Target, peptide methionine sulfoxide reductase MsrA from bacteria: MKKEIVVAGGCFWGVQEYYRRLKGVEETRVGYAQGSLENPNYVQVKRQISGHAECVRIVYDTDQITLEQLFDHLFRIIDPTSLNCQGNDVGTSYRTGIYPACAEDEAIARQFVAERQKDYDRPIVTEVERLVCFYDAEQEHQDYLVRHPQGYCHVDFSVMLPQERKA

Starting minibinder: GREEVIERIVDIFKGQKDDSGLSFEELHRLTWEIIDENANIFTKAVELEVFKRIKSRYGDIASSKFIAVMNQ

Backbone model:
Amino acid sequence: MKKEIVVAGGCFWGVQEYYRRLKGVEETRVGYAQGSLENPNYVQVKRQISGHAECVRIVYDTDQITLEQLFDHLFRIIDPTSLNCQGNDVGTSYRTGIYPACAEDEAIARQFVAERQKDYDRPIVTEVERLVCFYDAEQEHQDYLVRHPQGYCHVDFSVMLPQERKA
Amino acid sequence: GREEVIERIVDIFKGQKDDSGLSFEELHRLTWEIIDENANIFTKAVELEVFKRIKSRYGDIASSKFIAVMNQ
């Protein structure tokens, strides 16, 4: 069965590329979510007044990968205790988050974060909120690291095990 | 186009190698005026190229000021 989840892990270039490589992930789109401004562009989001975070919308096959595994992967590639900062990117648009579309998935996300808090001395600041909105980012940003493999990336791809990667 | 926008922003940071020169408020205003006028061009790739040129031409203090402007 196919389901969707929206996550924020800092600059969406690296986050998209990580999930694109992951077995069970069928589609990824980068975008802006959880803000108040409709149809935002990069500049409006970068100003931090829109309320949007850089996000990836993930379509996954529940027969190949679970929602909890997708969250585990998110936590491998972010610092979930870092407020509004991932890698070299600072600002509220680079905050971390999990944005489920339904109550069941929200409960799963909240349980996941609560259980992972035991692994960290500082509070996890990764937010869990019901998805309110998602706007596709500019086409230039879609699959950026596929077209520019040497481009800026805060993500360490080696945290993905060989058996977890698409063949 | 892209090259003109990049160079206009880079040029604002000429001479910003220490605490003399333009104030933060002036740097912020001048930079964001150009960005807002060119929002259809100014992407993360353009931002990173601006940073790289400021750092190469004017040094770490100037490029740090650019980062501060972009993050506020």
């Amino acid at each position: 069965m196919k389901k969707e989840i929206v996550v924020a892990g800092g600059c969406f270039w690296g986050v998209q590329e990580y999930y694109r490589r992951l077995k069970g992930v069928e589609e990824t789109r980068v975008g802006y979510a959880q803000g108040s401004l409709e149809n935002p562009n990069y500049v409006q989001v970068k100003r931090q007044i829109s309320g949007h975070a850089e996000c990836v919308r993930i379509v996954y096959d529940t027969d190949q990968i679970t929602l909890e595994q997708l969250f585990d992967h998110l936590f491998r590639i972010i610092d979930p205790t870092s407020l509004n900062c991932q890698g070299n990117d600072v600002g509220t648009s680079y905050r971390t988050g999990i944005y489920p579309a339904c109550a069941e998935d929200e409960a799963i996300a909240r349980q996941f974060v609560a259980e992972r808090q035991k692994d960290y001395d500082r509070p996890i600041v990764t937010e869990v909120e019901r998805l309110v909105c998602f706007y596709d980012a500019e086409q230039e940003h879609q699959d950026y690291l596929v077209r520019h493999p040497q481009g800026y990336c805060h993500v360490d791809f080696s945290v993905m095990l060989p058996q977890e990667r698409k063949a | 186009g892209r090259e003109e926008v990049i160079e206009r922003i880079v040029d604002i940071f000429k001479g910003q190698k220490d605490d003399s020169g333009l104030s933060f408020e002036e740097l912020h205003r001048l930079t964001w005026e150009i960005i807002d006028e060119n929002a259809n061009i100014f992407t993360k790739a353009v931002e990173l190229e601006v940073f790289k040129r400021i750092k190469s031409r004017y040094g770490d203090i100037a490029s740090s000021k650019f980062i501060a402007v972009m993050n506020q």

All structures and outcomes below were computed, and none was measured in an experiment.

## Candidate 1: K44L

The starting design served as the first template, the best design so far. Its K44, in helix 3, packed against target C11, W13, Y42 and Y152, formed a salt bridge with D89 and hydrogen-bonded to Y94. In predicted binding, K44L versus the template gave a large advantage to the template. No reliable complex emerged, suggesting that this site needed lysine's charge or reach.

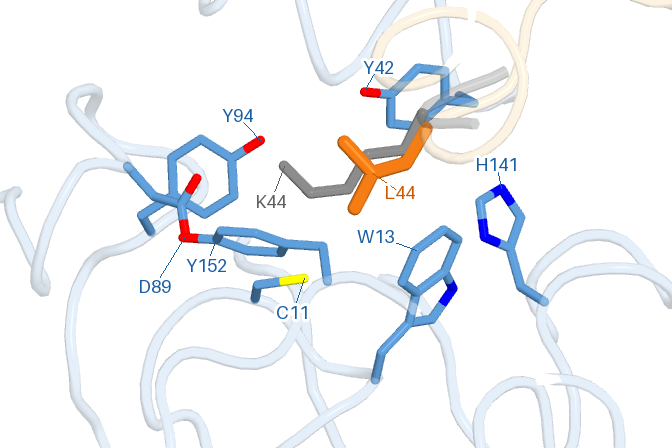
K44L (old side chain gray, new orange) with target residues in blue, including W13, Y42 and D89. Here and below, any dashes link polar atoms that lie close in one sampled model; only those that persist from model to model count as bonds in the text.

## Candidate 2: S64E

Binder S64, in helix 4, had no persistent target contact. S64E was expected to lower affinity for the target. The glutamate made no lasting contact either, so the contacts did not explain the loss.

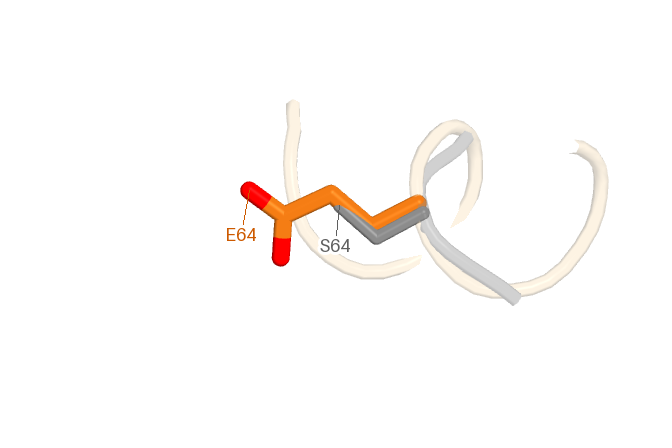
S64E, with no target residue near enough to draw.

## Candidate 3: R2N/K44S

Binder R2, in helix 1, formed a salt bridge with target E140, while K44 reached target D89 among aromatic side chains. Relative to the template, R2N/K44S made the modelled interaction much weaker. The binder could not be placed with confidence. Losing the lysine was probably sufficient, given K44L, although R2N was not tested alone.

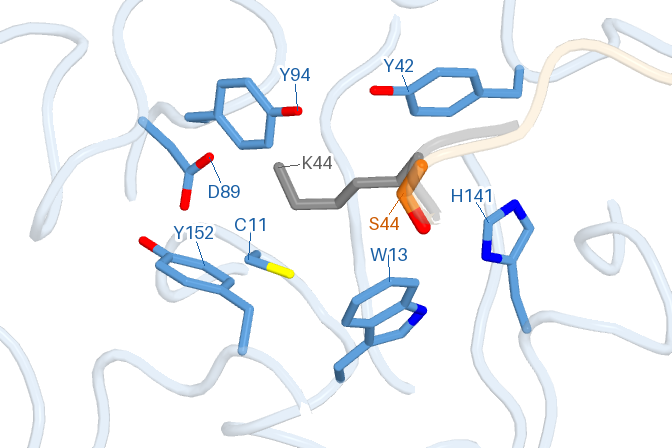
K44S laid onto the earlier design's pose, near target W13, Y42, D89 and Y94.

## Candidate 4: L48H/F51Y

In binder helix 3, L48 lay against target W13 and Y152, whereas F51 had no regular target partner. When L48H/F51Y was introduced, the predicted verdict for binding was a large improvement, and this candidate became the template.

H48 kept both aromatic partners, and Y51 remained without a consistent contact. Binder K44 exchanged its salt bridge to target D89 for one to E54, lost Y94 and Y152, and gained packing against F12 and a backbone hydrogen bond to H141. The flat, polar histidine ring may have suited its aromatic neighbours and reseated the lysine, but neither replacement could be credited separately.

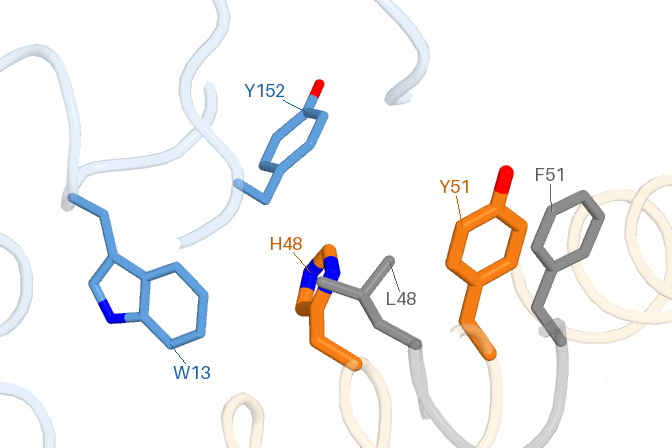
L48H/F51Y with target W13 and Y152.

## Candidate 5: T43K/K44L

Binder T43, in the loop before helix 3, touched and hydrogen-bonded to target E140. K44 now paired with target E54 amid C11, F12, W13, Y42 and H141. The computed outcome of T43K/K44L was a large loss of binding. No dependable pose remained. A lysine one position earlier apparently could not stand in for K44.

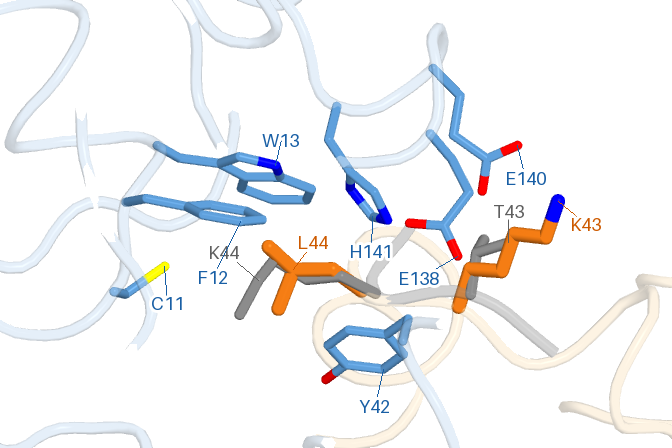
T43K/K44L near target W13, Y42, E140 and H141.

## Candidate 6: E47I

Binder E47, in helix 3, packed against and hydrogen-bonded to target Y42 and formed a salt bridge with K46. The predicted effect of E47I was that binding became much weaker. The bound arrangement was uncertain. Isoleucine can form neither polar interaction, which suggested that the carboxylate helped anchor the binder.

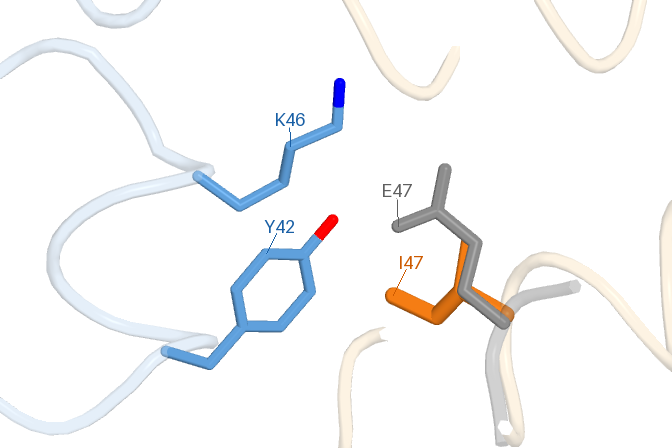
E47I with target Y42 and K46.

## Candidate 7: A39K/A45Q

Binder A39, in helix 2, rested on target V43, and A45, in helix 3, on W13 and Y144. Comparing A39K/A45Q with the template, modelled binding strongly favored the template. No convincing complex formed. Long polar side chains may have crowded these close contacts, though either replacement could have been responsible.

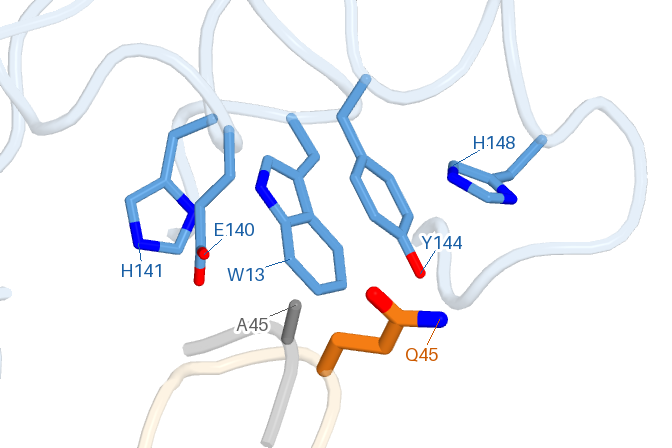
A45Q near target W13, E140, H141 and Y144.

## Candidate 8: I35E/E47D

Binder I35, in helix 2, covered target V43, while E47 engaged target Y42 and K46. I35E/E47D was expected to lower affinity sharply. The binder's position was unresolved. Placing a charge against valine and shortening the acid at position 47 were both plausible causes.

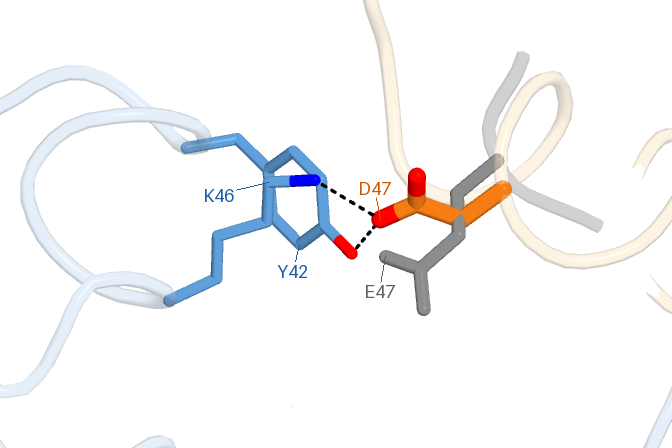
E47D with target Y42 and K46.

## Candidate 9: A45G/E47R

Within binder helix 3, A45 contacted target W13 and Y144, and E47 contacted Y42 and K46. Relative to the template, A45G/E47R made the predicted interaction far weaker. New contacts could not be assigned. Arginine may have repelled target K46, while glycine removed a packing methyl group and may have loosened the helix.

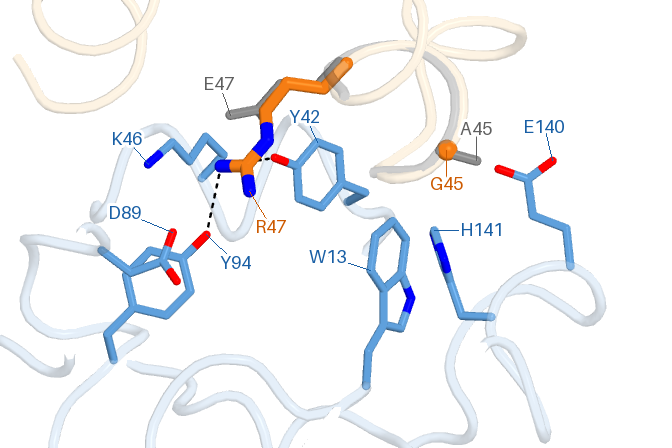
A45G/E47R near target W13, Y42 and K46.

## Candidate 10: K44I/E47L

Binder K44 and E47 linked helix 3 to target E54 and K46, respectively, through salt bridges. With K44I/E47L introduced, the computed verdict for binding was severe impairment. No trustworthy pose was found. As with K44L and E47I, hydrophobic side chains seemed unable to substitute for the paired charges.

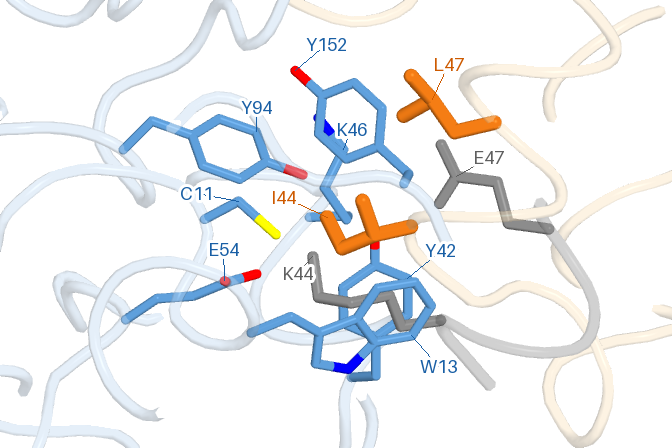
K44I/E47L near target W13, Y42, K46 and E54.

## Candidate 11: K44W/A45Q

At the start of binder helix 3, K44 reached target E54, and A45 sat against W13 and Y144. The outcome of K44W/A45Q was a large predicted loss of binding. The complex was poorly defined. A bulky, uncharged indole probably fitted the lysine site badly despite its aromatic lining, and the glutamine's share was unknown.

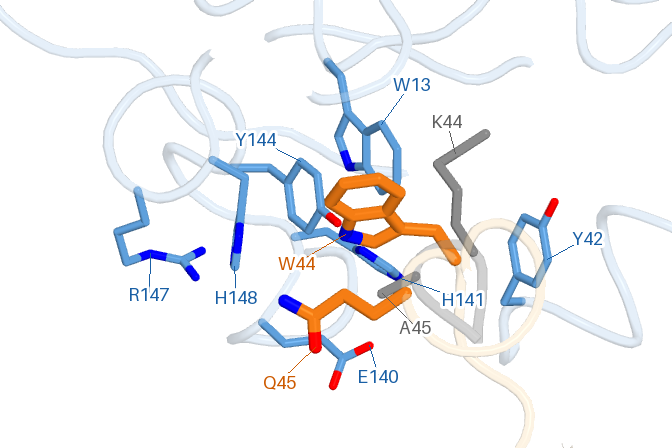
K44W/A45Q laid onto the earlier design's pose, near target W13, Y42, H141 and Y144.

## Candidate 12: W32M

Binder W32, in helix 2, lay across target K46 and R47. The modelled effect of W32M was that binding became weaker. Methionine only grazed R47, although binder K44 regained its hydrogen bond to target Y94. A broad aromatic face probably supported the long, positively charged side chains better than a flexible thioether did.

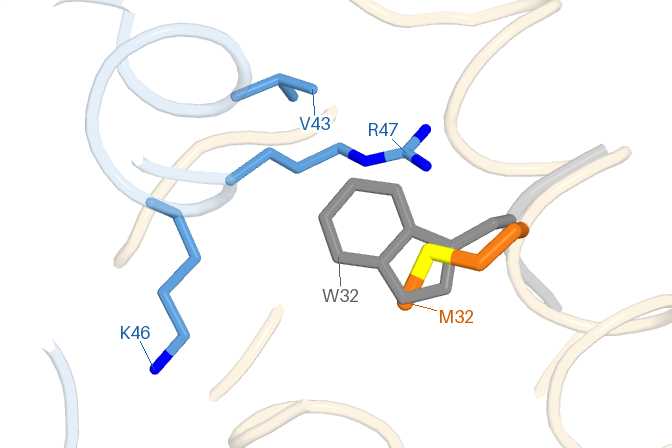
W32M with target V43, K46 and R47.

## Candidate 13: W32Y/A45V

Binder W32 packed against target K46 and R47 from helix 2, and A45 against W13 and Y144 from helix 3. In predicted binding, W32Y/A45V versus the template was roughly a tie, and the template was kept.

Y32 held R47 but lost K46, V45 added target E140 to alanine's partners, and binder K44 hydrogen-bonded to target Y94. Tyrosine may have preserved enough aromatic surface, or valine's extra packing may have offset a loss.

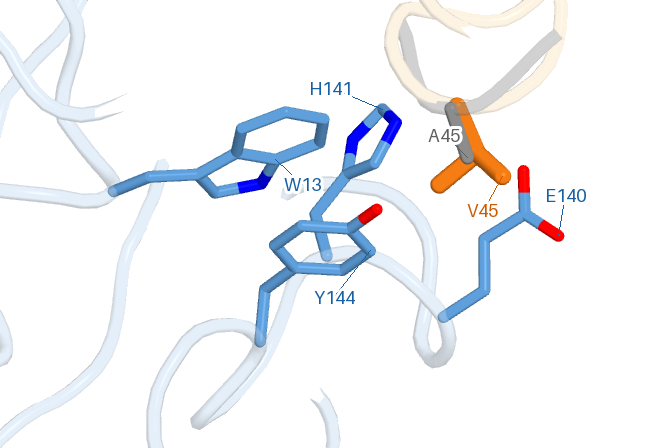
A45V with target W13, E140, H141 and Y144.

## Candidate 14: W32Q/A39Y

Along binder helix 2, W32 met target K46 and R47, and A39 met V43. W32Q/A39Y was expected to lower affinity greatly. No credible binding mode remained. Removing the ring at position 32, forcing a large one against target V43, or both could have displaced the helix.

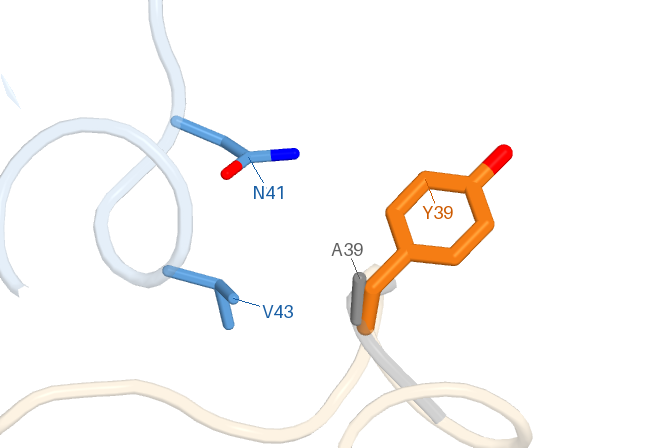
A39Y with target N41 and V43.

## Candidate 15: I67V

Binder I67, in helix 4, only brushed target N88. Relative to the template, I67V made the computed interaction neither clearly stronger nor weaker, and it was not retained. Valine touched N88 just as lightly, so the deleted carbon had probably contributed little.

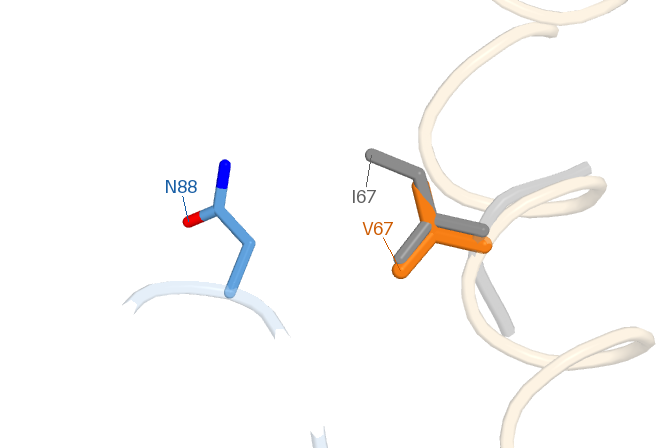
I67V with target N88.

## Candidate 16: K44W/E47Y

In binder helix 3, K44 paired with target E54 and E47 with target K46, and both touched Y42. When K44W/E47Y was introduced, the predicted verdict for binding was heavy impairment. The binder found no well-defined position. Aromatic rings apparently replaced the two charges no better than aliphatic chains had.

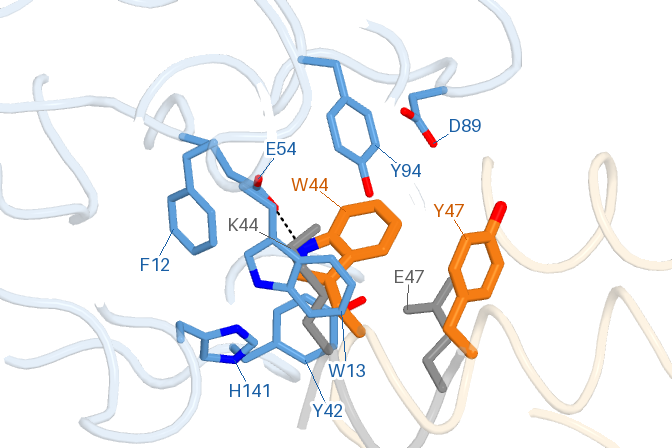
K44W/E47Y near target F12, W13, Y42 and E54.

## Candidate 17: D36E

Binder D36, in helix 2, formed a salt bridge with target R47. The modelled outcome of D36E was no real change in binding, so the template stood. E36 kept the bridge, binder H28 gained a hydrogen bond to target R47, and binder E47 lost its packing against target Y42. The flexible arginine seemed to accommodate either acid.

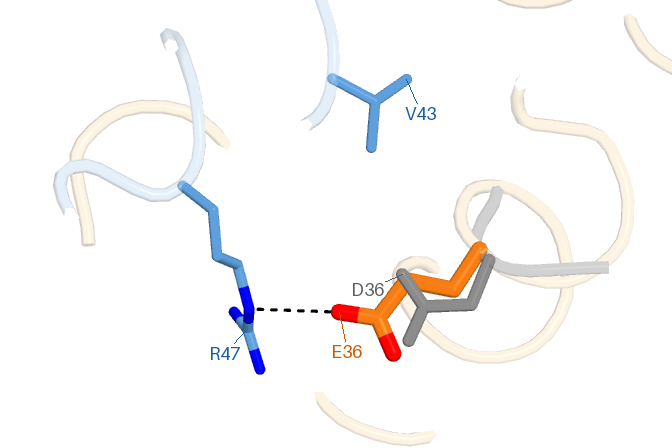
D36E with target V43 and R47.

## Candidate 18: I67R

Binder I67, in helix 4, made only marginal contact with N88 in a target loop. The expected effect of I67R was that binding became stronger, and this candidate became the template. R67 packed against N88. Its longer, polar side chain probably reached and suited the asparagine better than isoleucine or valine, although it formed no modelled hydrogen bond or salt bridge with the target.

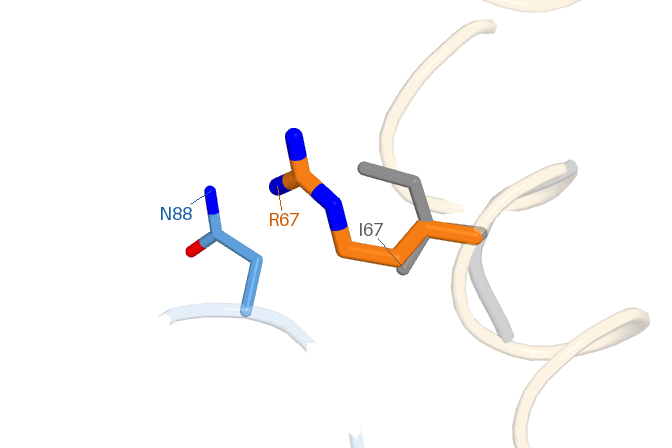
I67R with target N88.

## Final design and target preferences

The best design overall carried L48H/F51Y/I67R and was predicted to bind far better than the start, with a confidently modelled interface.

Final sequence: GREEVIERIVDIFKGQKDDSGLSFEELHRLTWEIIDENANIFTKAVEHEVYKRIKSRYGDIASSKFRAVMNQ

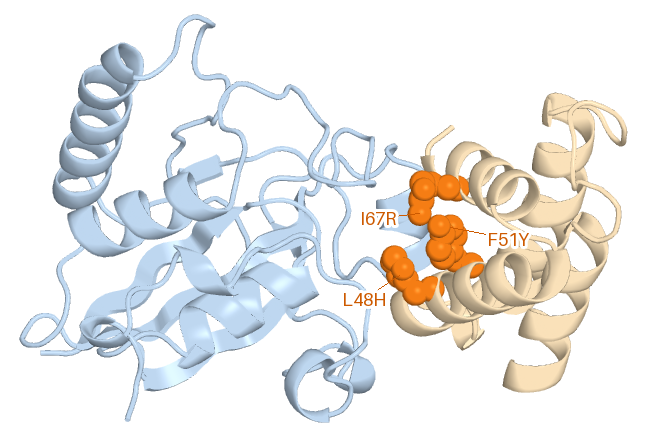
The final complex, with the target pale blue, the binder pale orange and side chains that differ from the start as orange spheres.

The predictions favored a binder anchored by two charges on helix 3: lysine at 44, reaching target E54 among aromatic residues, and glutamate at 47, engaging target Y42 and K46. Every candidate that altered either fared far worse. They also favored H48 against target W13 and Y152, introduced together with Y51, and arginine at 67 against target N88. On helix 2, they supported an aromatic ring at 32 and either acid at 36, both facing target R47.

Hydrophobic I35 and small A39 against target V43, and alanine or valine at 45 against target W13 and Y144, appeared the safer choices, though that evidence came only from paired replacements. The predictions argued against hydrophobic substitutes for the two anchoring charges, methionine at 32, and glutamate at 64, even though that position had no lasting target contact.